The target is a TLP18.3, Psb32 and MOLO-1 founding protein of phosphatase from Acidothermus, possibly a single domain of it.

Target sequence: MPGGESGGIVALSARGGVASPPRSGPLTPREADVIRQALAAAREETGLWFSAFIGPLGGDVRREARRLHAALGERAEHAVLVVIEPEARAVEIVTGRAARRRLDDQAAALAAVSMATMLGGGDLVGALVQGLRMLAEAAARPPVPGQAQR

Starting binder, a 94-residue minibinder: MEEEEEEIEIDPDLSDEEFREIAKRALVKAILKELSRFPDKELAIGVEFGENGERDAVLEDMETGDYIEFRLRRRGNRLEIRVYISEEYRRLAA

The site comprises a target strand running through R89 to T95, a helix carrying D105 to T117, and nearby arginines R62, R66 and R100. The binder's second strand pairs with that strand while its first helix rests on that helix. All structures and effects here are model predictions, untested by experiment.

Mutations are always in the binder, and each mutant is compared with the parent, the best design so far.

Problem: Binder L32 touches target Q106, E42 touches G96, and D61 only grazes R66. V47 pairs with target V91 and sits against A112, V113 and A116. What does L32->I + E42->D + V47->L + D61->S do?

Solution: It is predicted to impair binding severely, leaving no reliable placement on the target. No single mutation can be blamed from this mutant alone.

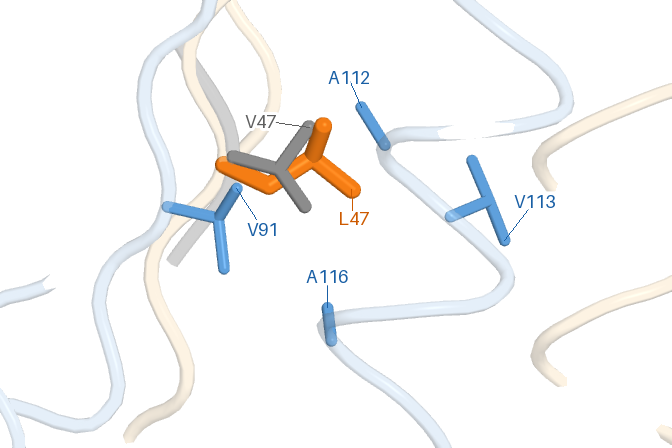
V47->L beside target V91, A112, V113 and A116, with the old side chain gray, the new one orange and target residues blue. Dashes in these pictures mark polar contacts in a single prediction; only those that persist from model to model count as bonds in the text.

Problem: Binder loop residue M62 lies against target R66 and V94. How does M62->Y fare?

Solution: The predicted loss is large, and the binding position becomes uncertain. A rigid ring may not fit where flexible methionine does.

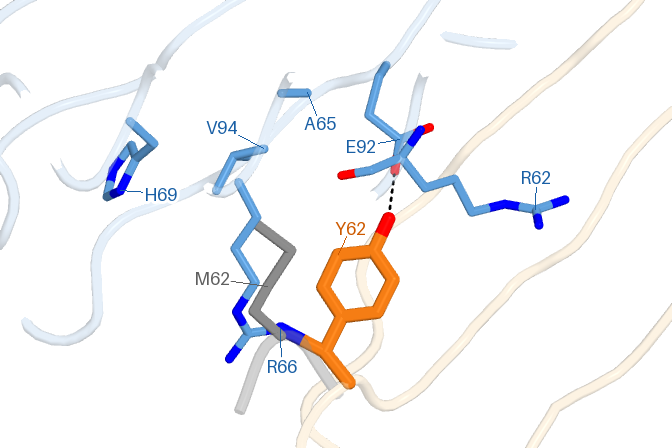
M62->Y near target R62, R66, E92 and V94.

Problem: Binder F38 has no steady contact, and K41's backbone hydrogen-bonds to target R100. L43 pairs with target T95 and touches R100, while E51 forms a salt bridge with R89. What follows from F38->Q + K41->Y + L43->D + E51->Y?

Solution: A large predicted loss follows, with no dependable complex. Putting a charge at hydrophobic position 43 or removing the salt bridge could each contribute.

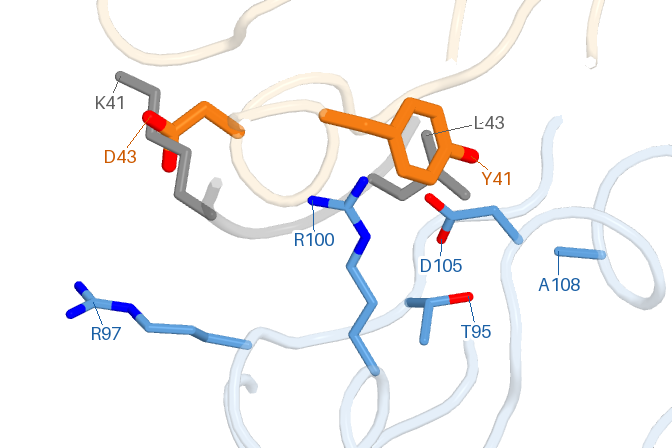
L43->D and K41->Y laid onto the parent's pose, near target T95, R100 and D105.

Problem: What about F38->Q alone, at a loop position with no steady target contact?

Solution: This is predicted to impair binding. Q38 makes no steady contact either. A few contacts appear elsewhere, but the binder loses those from P39 to target R100, E42 to G96 and L43 to T95. Phenylalanine may help shape the loop.

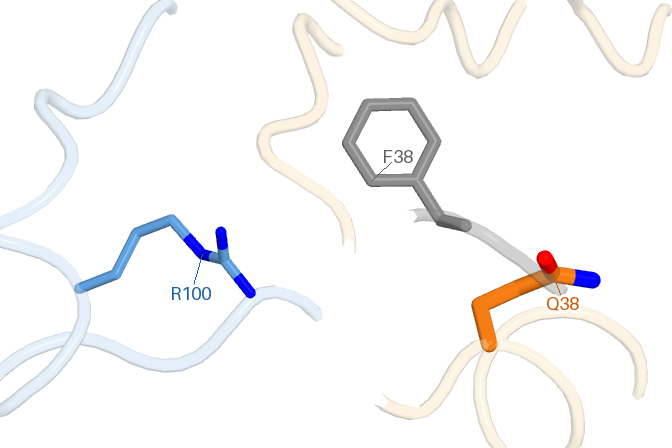
F38->Q near target R100.

Problem: Binder L43, on the second strand, pairs with target T95 and leans on R100. What does L43->A do?

Solution: The predicted loss is large, with no trustworthy pose. Alanine retains the backbone groups needed for pairing, so leucine's bulk probably helps seat the strand.

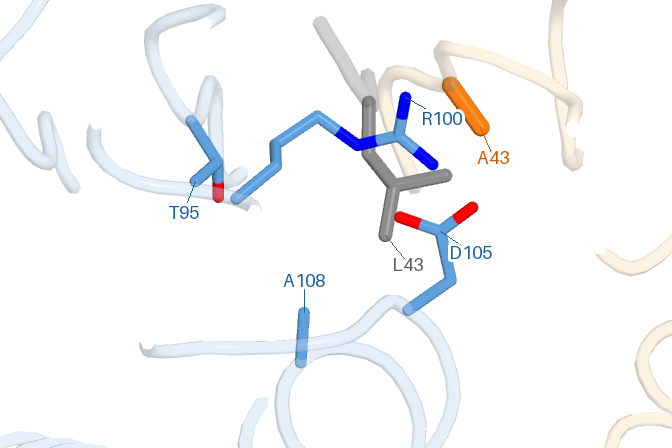
L43->A near target T95, R100, D105 and A108.

Problem: Binder V47 pairs with target V91 and nestles against A112, V113 and A116. How does V47->L fare alone?

Solution: It is predicted to impair binding greatly, and the model cannot place the binder confidently. Valine favors strands and probably suits this tight space better. This mutation could suffice to explain the first mutant's result.

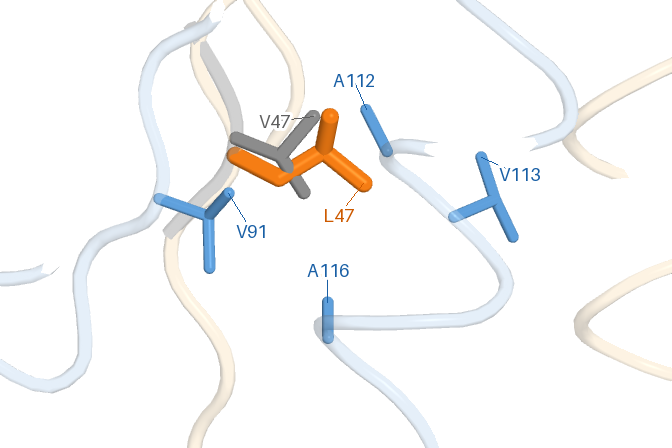
V47->L beside target V91, A112, V113 and A116.

Problem: Binder I45 pairs with target I93 and covers A108, A109 and A112, while V58, on the third strand, touches R62. What comes of I45->V + V58->A?

Solution: Again there is a large predicted loss and no reliable pose. Both side chains shrink, possibly leaving gaps, but their effects cannot be separated.

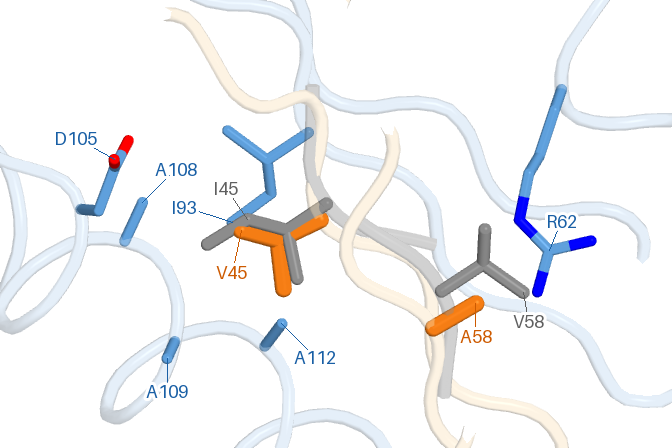
I45->V + V58->A near target R62, I93, A108, A109 and A112.

Problem: Binder E48, on the pairing strand, touches target A90. What does the charge reversal E48->K do?

Solution: It is predicted to improve binding, and this mutant becomes the parent. K48 still touches A90, and binder D40 gains a salt bridge with target R101. The local contacts do not explain the gain, though lysine may ease repulsion within this acidic binder.

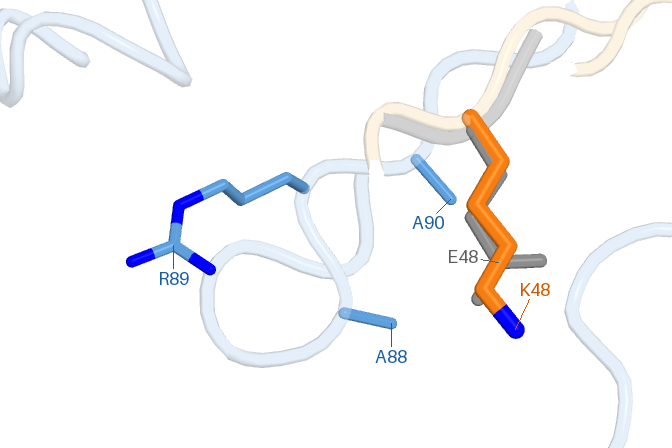
E48->K beside target A88, R89 and A90.

Problem: Binder helix residue L35 touches target D105. In this parent, E42 hydrogen-bonds to target H69 and touches G96 and R97. How does L35->F + E42->D fare?

Solution: The pair gives a predicted gain and is carried forward. F35 also reaches target A109. D42 keeps H69 and G96 and adds a salt bridge and a hydrogen bond with R97, although binder P39 loses its bond to R100. Either broader packing or better charge pairing could be responsible.

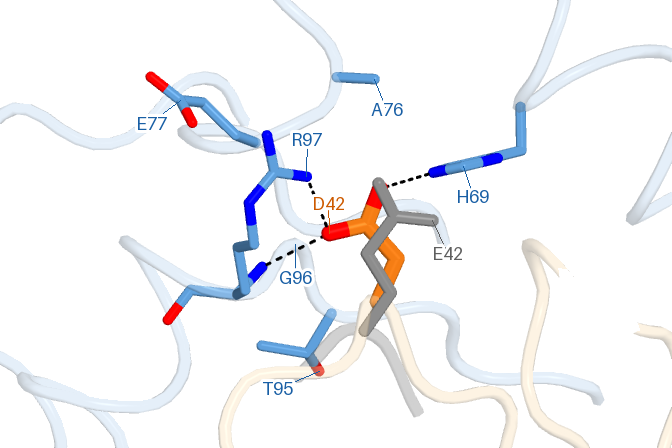
E42->D near target H69, G96 and R97.

Problem: Binder F35 touches target D105 and A109, K41's backbone bonds to R100, and D42 engages H69 and R97. F49 pairs with target R89 and covers A116 and T117. What does F35->L + K41->R + D42->P + F49->E do?

Solution: Predicted binding is essentially unchanged, so the parent stays. L35 gives up A109, P42 loses the polar links, and E49 keeps only its strand pairing. R41 retains the backbone bond. New hydrogen bonds from binder P39 to target R100 and from binder R55 to T117 may compensate.

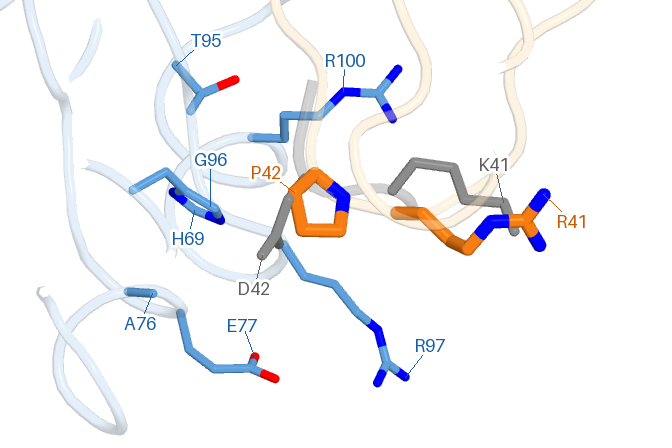
D42->P and K41->R near target H69, G96, R97 and R100.

Problem: Binder L43 still pairs with target T95 and touches R100. What is the effect of L43->K?

Solution: The result is a predicted loss. Lysine keeps both contacts but brings a positive charge close to R100, and binder D40 loses its bridge to R101. Its long chain probably supplies bulk that alanine lacks, at the price of repulsion.

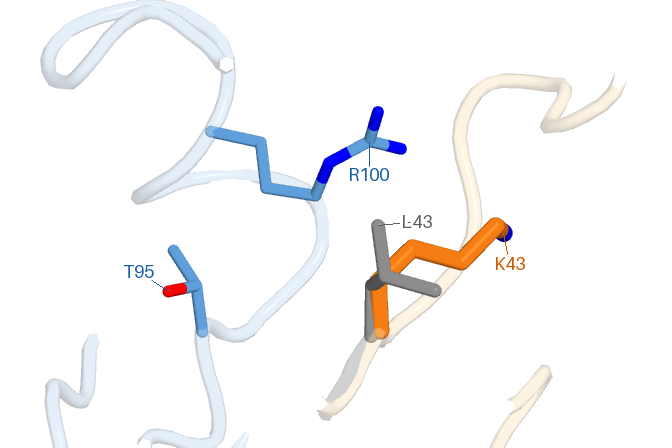
L43->K beside target T95 and R100.

Problem: Binder F49 hydrogen-bonds through its backbone to target R89 and covers A116 and T117. How does F49->N fare?

Solution: It is predicted to impair binding. N49 keeps the pairing and bonds to the backbones of R89 and A116, but no longer touches T117. Hydrophobic cover may be worth more here than hydrogen bonds, with the earlier glutamate perhaps offset by its accompanying mutations.

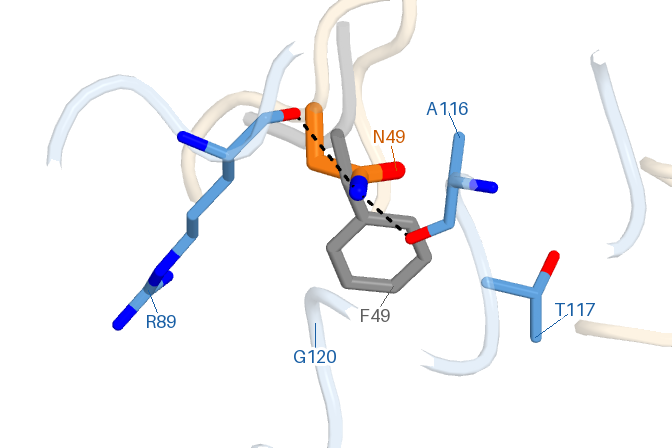
F49->N near target R89, A116, T117 and G120.

Problem: Binder L43 contacts target T95 and R100, and binder E69, on the fourth strand, forms a salt bridge with target R62. What does L43->F + E69->Q do?

Solution: A large predicted loss results. F43 loses the T95 pairing and only brushes R100, while Q69 has no steady contact. Binder D42 trades its bond to H69 for a bridge to R100, and F38 and D40 lose their links to R100 and R101. Either the shifted loop or the missing R62 bridge could be the cause.

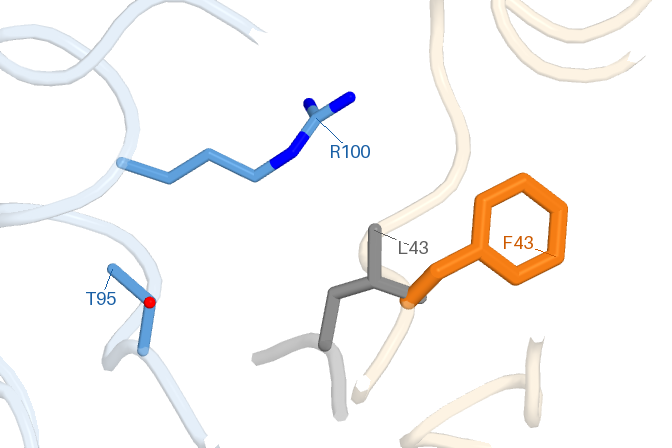
L43->F beside target T95 and R100.

Problem: In this parent, the backbone of binder F38 hydrogen-bonds to target R100. What comes of F38->L?

Solution: Predicted binding is greatly impaired, with no convincing pose. Since glutamine also gives a predicted loss, the loop may need the ring's shape rather than hydrophobicity alone.

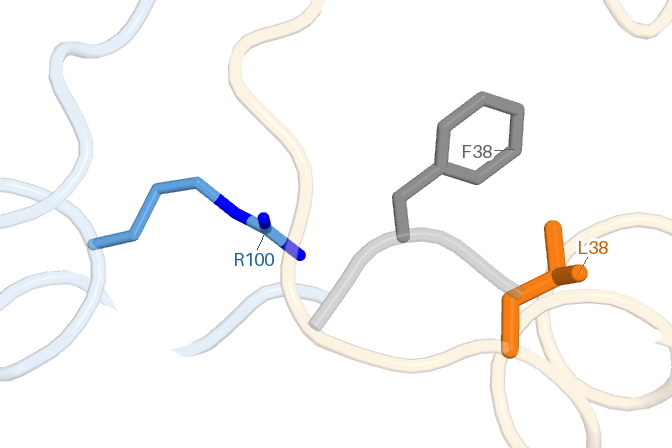
F38->L laid onto the parent's pose, near target R100.

Problem: Binder L32 touches target Q106, and F35 touches D105 and A109. L43 contacts target T95 and R100, and F49 contacts R89, A116 and T117. How does L32->Y + F35->L + L43->F + F49->I fare?

Solution: The combination is predicted to improve binding and is kept. Y32 hydrogen-bonds to target Q106's backbone, L35 touches D105 and Q106, and I49 extends its packing to R89 and G120. F43 swaps the T95 pairing for backbone bonds to R100 and D105. Binder D42 bridges to R100, while F38, D40 and K41 lose their arginine links. No mutation can be credited alone, but phenylalanine at 43 is evidently tolerated in this setting, with E69 intact.

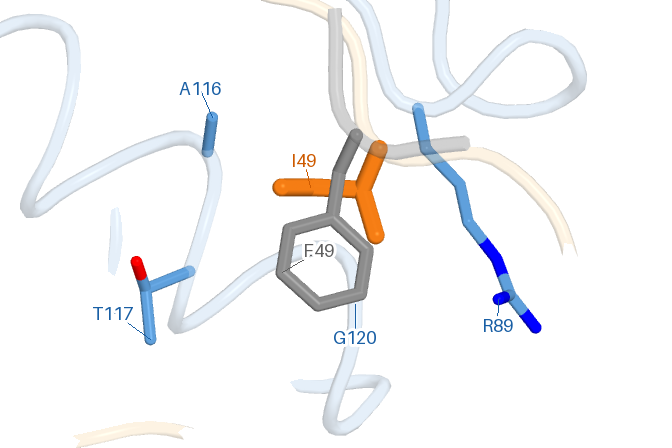
F49->I near target R89, A116, T117 and G120.

This last mutant is the best overall. It carries L32->Y + E42->D + L43->F + E48->K + F49->I, with a confidently modelled interface and a large predicted gain over the start.

Final sequence: MEEEEEEIEIDPDLSDEEFREIAKRALVKAIYKELSRFPDKDFAIGVKIGENGERDAVLEDMETGDYIEFRLRRRGNRLEIRVYISEEYRRLAA

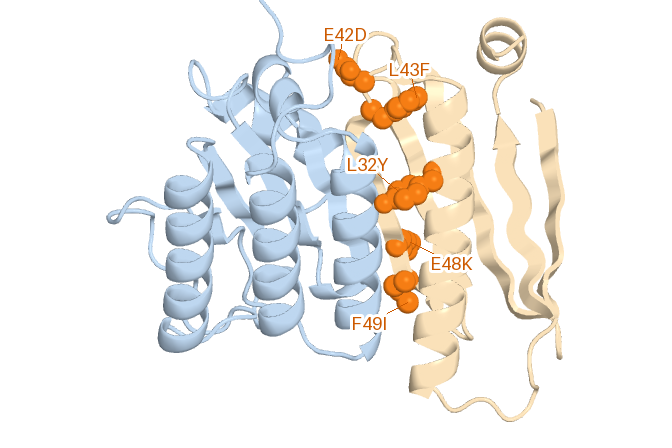
The final complex, with the target pale blue, the binder pale orange and side chains that differ from the start as orange spheres.

The predictions favor a binder strand that pairs with target I93, V91 and R89 through positions 45, 47 and 49. Its side chains should be hydrophobic and fitted to the target's alanine-rich helix: isoleucine at 45, valine at 47, and isoleucine or phenylalanine at 49. Lysine is preferred to glutamate at 48, and 43 appears to need uncharged bulk.

On the binder's helix, L27 and V28 cover target V113, and Y32 and L35 meet Q106. Acidic binder residues D42 and E60 complement the target's arginines, while V58 and flexible M62 lie against R62 and R66.

The predictions argue against leucine at 47, tyrosine at 62, alanine or lysine at 43, asparagine at 49, and glutamine or leucine in place of F38. Shrinking 45 and 58 or neutralizing binder E69 also looks risky, though those changes appear only in combinations.